# Reshaping a minibinder against a PIN-like domain protein

The starting design was a 90-residue minibinder set against a PIN-like domain-containing protein from Pseudomonadota. Every structure and binding outcome described here was computed, not measured.

Target sequence: MKHYLIDYENIQPNDFNRLNPNQCQIWLFVGKNQTTLPISFSEAQAQFGKAFHLIQVPKSGKNALDFILSSEMGRIIENNPNDEFLIVSKDAGFDVLIEYYQQQVKSIQRVGHANNIQLDNTKHKKRLSIIDMLSLALLPKVKQSYHKMPEHCLPKSQKSLMNFILSILKNELKDYDDEYKQYICQKLANQFI

Starting design: MSEKGLILIIAVLKNKKTGDLLFEPILVIGDRFPEEPAKKIAEKVAKENPDYEVPQLFQYDPEEEEVYVYDPAKKKLNIYSKEEYLKKVR

Here is the predicted structure of the unmutated complex.
């Protein structure tokens, strides 16, 4: 098992798509003021499950994240003495910890980049996990537009209803691929009845 | 150990000039229900999107079948059952 301890204040991976969930544990350390993460991390949480750990530093301060990461690393090593450990940070101050643990663990190192973690796929597609929520959020706009139409212009088939919904949501759905657009419009059409 | 969860929400942003709506999925650090004031999240999103009004925030919890709607004008979080929400938008 390989443990990735990520100093998110220093290195911000865009995704974890190079990592195998069966062979890796992710320990993501975020600052007190971090309120959001990239939407791709919802997929990482789904794929990794209990192997995805999010630890938010309880207070702001110089080196506050470094102290929490270092403390948690000691616990992770104690609980997993035969595993491998990787600190993801450009902060060479962590090399003190590498030297302290180097003779006590199978493997410990620091890397100053996310190249072996992320694919950085710029064609990131919205995930199925958000379709139900997004469909419910879009429903008022679709219903409002439907009720503004004259009765003789209303769509009278499932196919024409889906085409109407797609036209209403052209701008809102522009960043989704055609498959996801179809799923969203189908969910919305099903809510009309 | 004090691990945090992730909560998926939708920010509904209205363009100040055109009135066009943008529906942006946002991943928020927190537990099952929003623990931080929805107002704080909405204000941060507004600061990051200056061409847009302070957003409405939307969350759906499929396990509880509850819809959470933050109203930026009233600065209030409203909670509906899924059934109540669907009736409200009809």
């Amino acid at each position: 098992m390989k443990h990735y301890l990520i100093d998110y204040e220093n290195i911000q991976p865009n995704d974890f798509n190079r990592l195998n969930p069966n062979q890796c544990q992710i320990w993501l350390f975020v600052g007190k003021n971090q309120t959001t993460l990239p939407i791709s991390f919802s997929e990482a949480q789904a794929q990794f499950g209990k192997a995805f750990h999010l630890i938010q530093v309880p207070k702001s301060g110089k080196n506050a994240l470094d102290f929490i990461l270092s403390s948690e690393m000691g616990r992770i090593i104690e609980n997993n003495p035969n595993d491998e450990f990787l600190i993801v940070s450009k902060d060479a101050g962590f090399d003190v910890l590498i030297e302290y643990y180097q003779q006590q663990v199978k493997s410990i190192q620091r890397v100053g980049h996310a190249n072996n973690i992320q694919l950085d796929n710029t064609k990131h597609k919205k995930r199925l996990s958000i379709i139900d929520m997004l469909s419910l959020a879009l429903l008022p706009k679709v219903k409002q537009s439907y009720h503004k139409m004259p009765e003789h212009c209303l769509p009278k088939s499932q196919k024409s209803l889906m085409n109407f919904i797609l036209s209403i949501l052209k701008n809102e759905l522009k960043d989704y691929d055609d498959e996801y657009k179809q799923y969203i419009c189908q969910k919305l059409a099903n809510q009309f009845i | 150990m004090s691990e945090k969860g992730l909560i998926l929400i939708i920010a509904v942003l209205k363009n100040k000039k055109t009135g066009d709506l943008l529906f942006e999925p946002i991943l928020v650090i927190g537990d099952r229900f929003p623990e931080e004031p929805a107002k704080k999240i909405a204000e941060k999103v507004a600061k990051e999107n200056p061409d847009y009004e302070v957003p409405q925030l939307f969350q759906y919890d499929p396990e509880e079948e509850e819809v959470y709607v933050y109203d930026p004008a009233k600065k209030k979080l409203n909670i509906y059952s899924k059934e109540e929400y669907l009736k409200k938008v009809r």

The binder's L27, I29 and K4 made backbone hydrogen bonds with target L37, T35 and L54, respectively. Its strand residues L8, I10, F23 and F58 lay against a largely hydrophobic helical stretch, target I130 to L138, while Y85 and V89 on its second helix reached target L136, L139 and P140.

Each design was made from the best one so far, called the template. Residues belong to the binder unless marked as the target's.

## E3Q, Y85V and V89G

Loop residue E3 hydrogen-bonded to target H53, Y85 bonded to the backbone of target L136, and V89 touched target L139 and P140. Once E3Q, Y85V and V89G were introduced, predicted binding became much weaker. No reliable pose emerged, possibly because the helix had lost both a hydroxyl and nonpolar bulk.

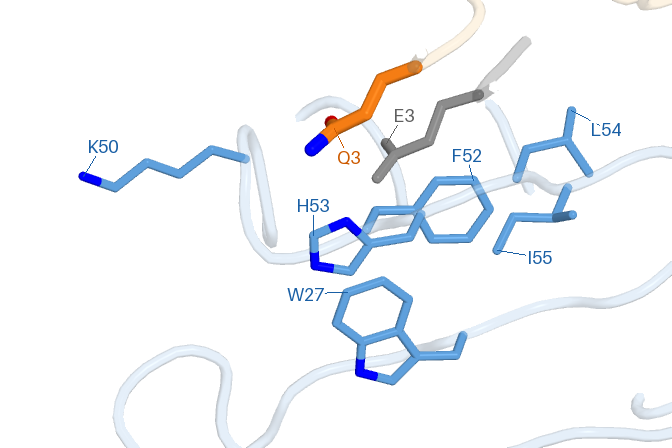
E3Q overlaid on the template's pose near target H53, with the old side chain gray, the new one orange and target residues blue. In every panel, a dashed line is a polar contact in that particular model; only those that persist from model to model count as bonds in the text.

## F23V, K44L and Y85M

F23, on the second strand, touched target A137, L138 and E172; helical K44 and Y85 hydrogen-bonded to target T35 and L136. In this variant, the modelled hold was far weaker. The binder could not be placed confidently. Neither leucine nor methionine can donate those side-chain hydrogen bonds, which may have contributed.

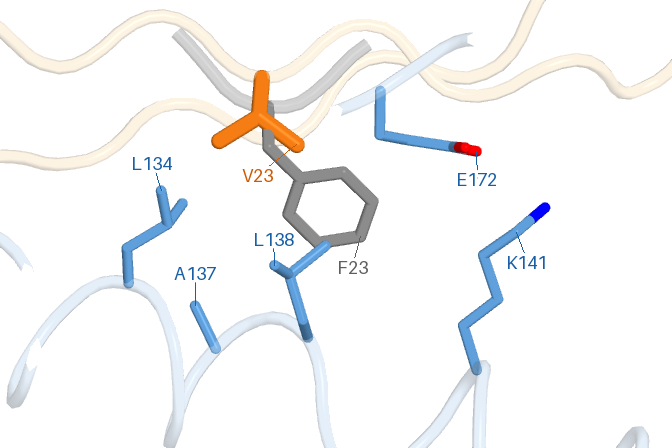
F23V overlaid on the template's pose near target A137, L138 and E172.

## F23W, F58D and K82I

F23 and third-strand F58 shared target A137, F58 also covered target M133 and L136, and helical K82 grazed target L136. For this design, expected binding was much weaker than the template's. W23 moved to target P140 and K141, while D58 and I82 made no lasting contact. Aspartate's charge probably suited the hydrophobic patch poorly.

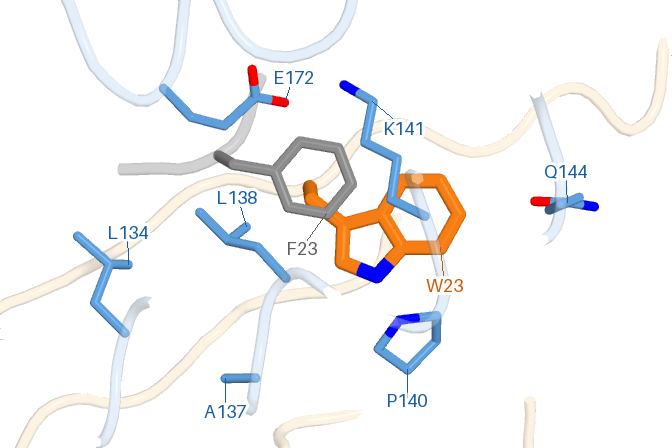
F23W with target L138, P140 and K141.

## K4Y, F23V and L86Y

Loop residue K4 lay against target L54 and Q56, F23 against target A137, L138 and E172, and helical L86 brushed target Q191. Together, the mutations weakened predicted binding. Y4 kept its contacts and Y86 hydrogen-bonded to target Q191, but V23 reached only target L134 and L138. Losing the ring may have outweighed the gain.

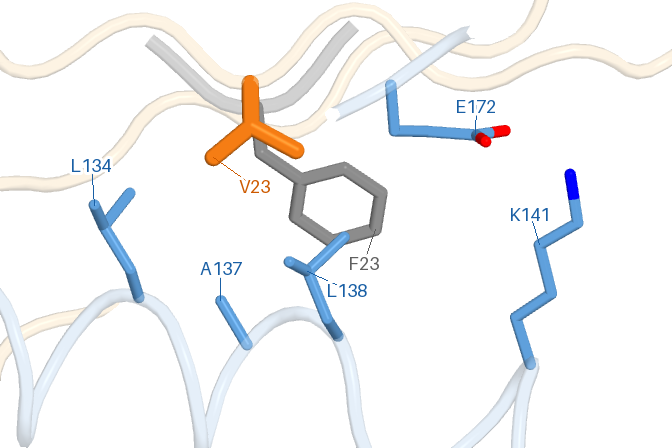
F23V with target L134, A137 and L138.

## I10A and R90S

First-strand I10 touched target M133, L134 and A137, and the backbone of terminal R90 bonded to target H147. With both mutations, the design became a tighter predicted binder and the new template.

A10 touched only target M133, and S90 added a hydrogen bond to target K143. F23 settled onto target M133, L134 and A137, while D20 gained a salt bridge to target K141. Alanine may have made room for this repacking, though neither mutation was tested alone.

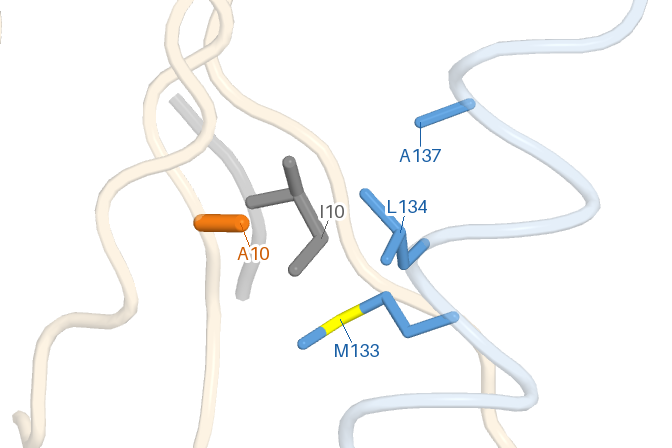
I10A with target M133, L134 and A137.

## K4W, F23I and I29V

K4 and second-strand I29 both touched target L54, I29 also met target Q34, and F23 covered target M133, L134 and A137. In this variant, the computed hold was weaker. The backbone bonds at positions 4 and 29 survived, but W4 stopped packing against target L54, V29 lost target Q34, and I23 met only target L134 and L138. Poorer fit at either patch could be responsible.

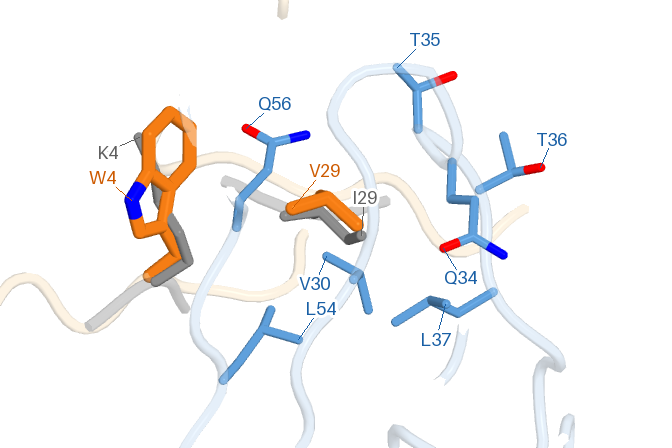
I29V and K4W with target T35, L37, L54 and Q56.

## L27F, I29T and F58L

Second-strand L27 nestled among target L37, I39, F41 and S42, I29 touched target L37 and L54, and F58 covered target M133, L136 and A137. Expected binding fell far below the template's. No dependable pose was found; crowding at 27, polarity at 29 and lost bulk at 58 are all plausible causes.

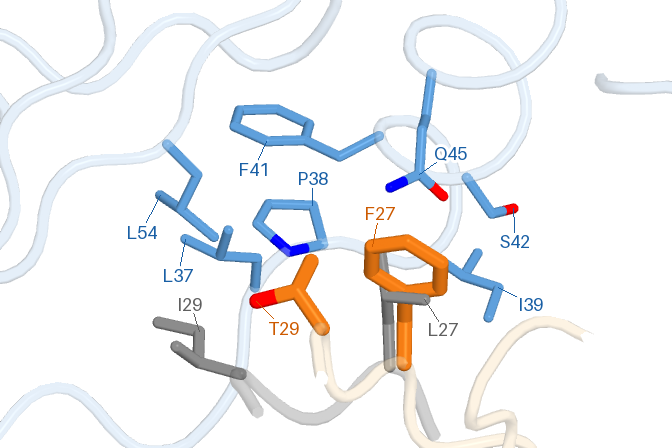
L27F and I29T overlaid on the template's pose near target L37, F41 and L54.

## K4N, R32G and V45I

K4 paired with the backbone of target L54, whereas loop residue R32 and helical V45 had no stable target contact. These mutations greatly weakened predicted binding. N4 added a hydrogen bond to the backbone of target Q56, but the binder shifted, pulling L8 and A10 off target M133. The new bond apparently could not offset the lost packing.

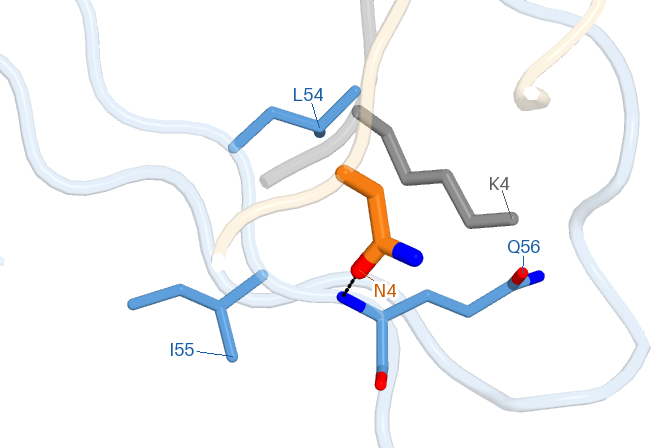
K4N with target L54, I55 and Q56.

## F58Y, Y85L and V89L

F58 and Y85 both touched target L136, and V89 met target L139 and P140. Once all three were replaced, the binder became much weaker in the prediction. The pose moved and none of the new residues held a contact, suggesting that this cluster depended on shape as well as hydrophobicity.

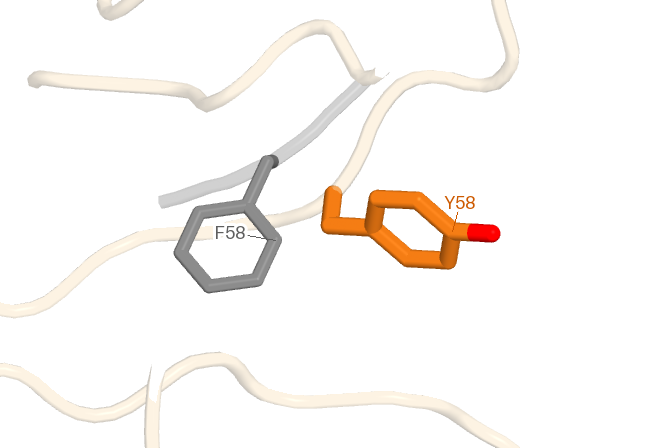
F58Y, with the old binder overlaid on the new pose and no target residue near enough to draw.

## I7L and F23Y

First-strand I7 made no lasting target contact, and F23 covered target M133, L134 and A137. In this variant, the modelled hold was much weaker. Y23 lay against target A137, L138 and E172, while D20 lost its salt bridge and L21 left target L138. The tyrosine may have disturbed its neighbours.

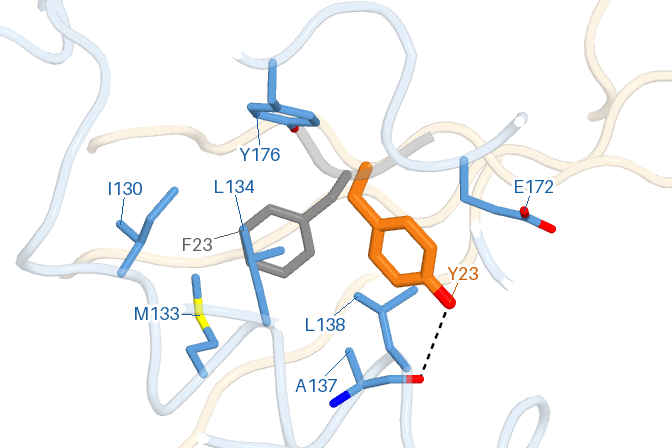
F23Y with target M133, A137, L138 and E172.

## L21T and E24K

On the second strand, L21 touched target L138, K141 and E172, while E24 had no steady partner. For this pair, expected binding was weaker than the template's. T21 only grazed target K141 and E172, and the D20 salt bridge disappeared. The shorter threonine probably left part of this surface uncovered.

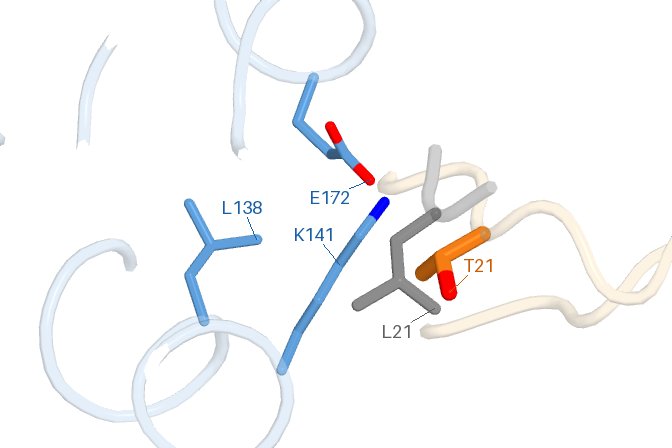
L21T with target L138, K141 and E172.

## L21T, F23Y and E24K

This design combined earlier mutations, replacing L21 beside target L138, F23 beside target M133, and the unengaged E24. Together they improved predicted binding, and all three entered the template.

T21 hydrogen-bonded to target E172. Y23 touched target A137, L138 and E172, and its backbone bonded to target Y176. Perhaps threonine vacated space that tyrosine then filled, which would explain why mutations from two unfavorable designs worked in combination.

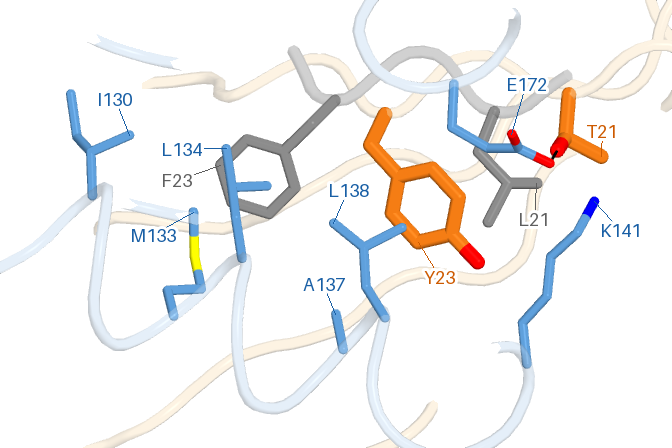
F23Y and L21T with target A137, L138 and E172.

## K4N, Y23F and L86K

K4 paired with target L54, Y23 lay on target A137, L138 and E172, and L86 skimmed target L136 and L139. With these mutations introduced, predicted binding became far weaker. F23 kept the packing but lost the backbone bond to target Y176, N4 again bonded to target Q56, and K86 grazed target K143. The lost bond or repulsion between the lysines may have contributed.

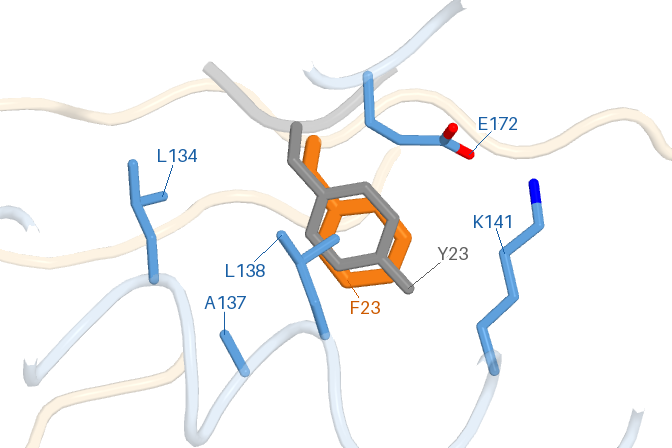
Y23F with target A137, L138 and E172.

## T21Y, P25L and K44N

T21 and K44 hydrogen-bonded to target E172 and T35, and second-strand P25 touched target I39 and I130. In this variant, the computed hold was much weaker. Both bonds vanished, L25 traded target I130 for L134, and Y23 left target A137. Asparagine was probably too short to replace the lysine, and leucine may have fitted poorly.

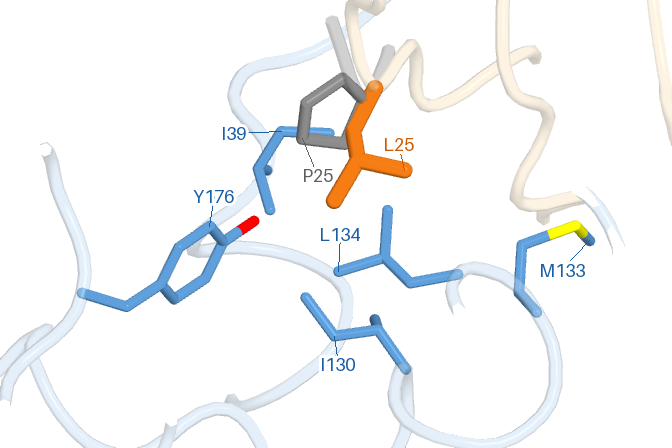
P25L with target I39, I130 and L134.

## A10S, T21Q and P37F

A10 touched target M133, T21 bonded to target E172, and first-helix P37 had no stable contact. Expected binding fell below the template's. S10 still met target M133, but Q21 only brushed target N171 and E172. A hydroxyl beside a nonpolar patch may have been costly, although the contacts single out no cause.

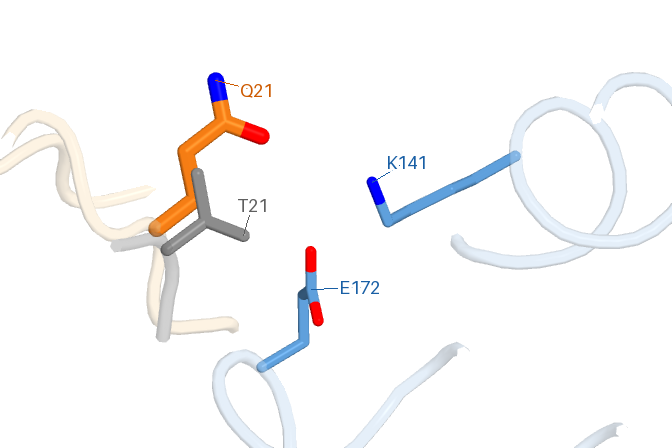
T21Q with target K141 and E172.

## I7L, Q59R and V69I

These positions lay on the first, third and fourth strands, none in steady contact with the target. The mutations improved predicted binding and were carried into the template.

The new residues made no lasting contact either, and T21 even lost its bond to target E172. The contacts do not explain the gain; a subtle adjustment of the binder's fold is one possibility.

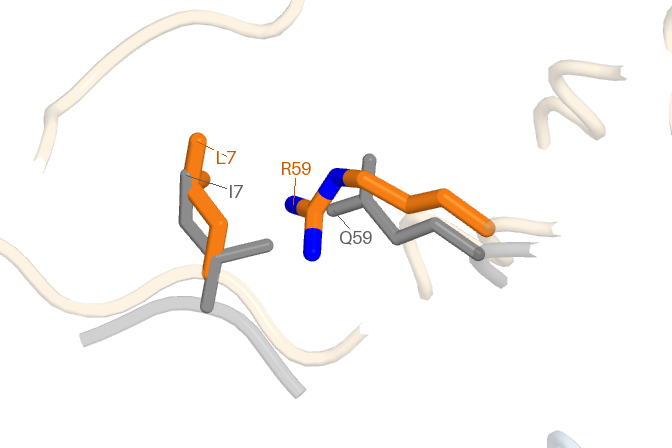
I7L and Q59R, with no target residue near enough to draw.

## K4N, P25V and F58L

K4 touched target L54 and Q56, P25 target I39 and I130, and F58 target M133, L136 and A137. Once they were mutated, modelled binding became much weaker. N4 bonded to target Q56, but V25 exchanged target I39 for M133, and L58 lost target M133. Proline and phenylalanine probably matched these surfaces better.

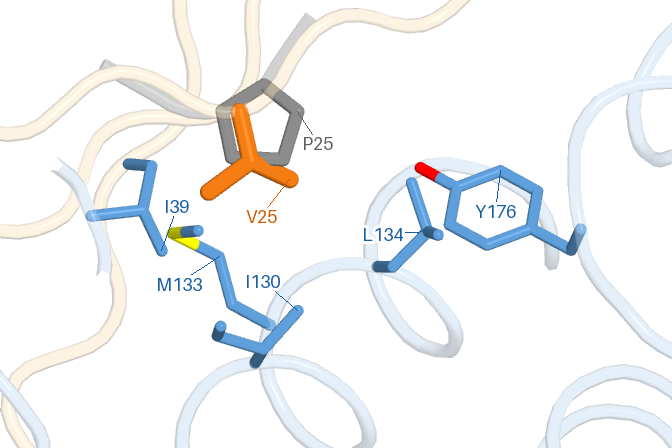
P25V with target I39, I130 and M133.

## G5A, I9V and Y60F

Loop residue G5 grazed target Q45 and L54; on the strands, I9 brushed target M133 and Y60 rested on target L136. In this variant, the predicted hold was essentially unchanged, and the template stayed. Each replacement kept those contacts, suggesting that the Y60 hydroxyl mattered little.

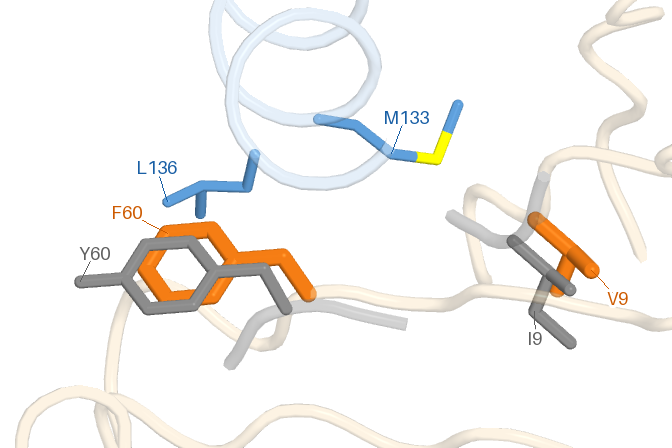
Y60F and I9V with target M133 and L136.

## The final design

The best design carried I7L, A10 in place of I10, L21T, F23Y, E24K, Q59R, V69I and R90S. It was predicted to bind far better than the starting design, with a confidently modelled interface.

Final sequence: MSEKGLLLIAAVLKNKKTGDTLYKPILVIGDRFPEEPAKKIAEKVAKENPDYEVPQLFRYDPEEEEVYIYDPAKKKLNIYSKEEYLKKVS

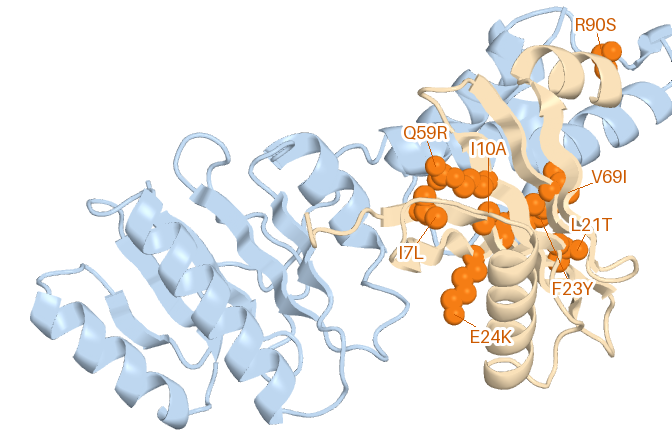
The final complex, with the target pale blue, the binder pale orange and side chains that differ from the start as orange spheres.

## What this target wants from a binder

The predictions favor a binder that engages two patches. At the first, positions 4, 27 and 29 make backbone hydrogen bonds with target L54, L37 and T35, supported by aliphatic L6, L27 and I29 and by hydrogen bonds from E3 and K44. At the second, target I130 to P140, they favor nonpolar L8 and V89 and aromatic rings at 58, 60 and 85, with compact P25 bridging the patches.

They also favor a small alanine at 10, introduced alongside S90, and tyrosine at 23 when accompanied by T21 and K24. Position 60 appears to accept either tyrosine or phenylalanine.

The predictions argue against aliphatic residues or tryptophan at 23, and against the tested replacements of K4, P25, L27, I29, K44, F58, Y85 and V89. Because mutations always came in groups, these warnings apply most firmly to the combinations tried.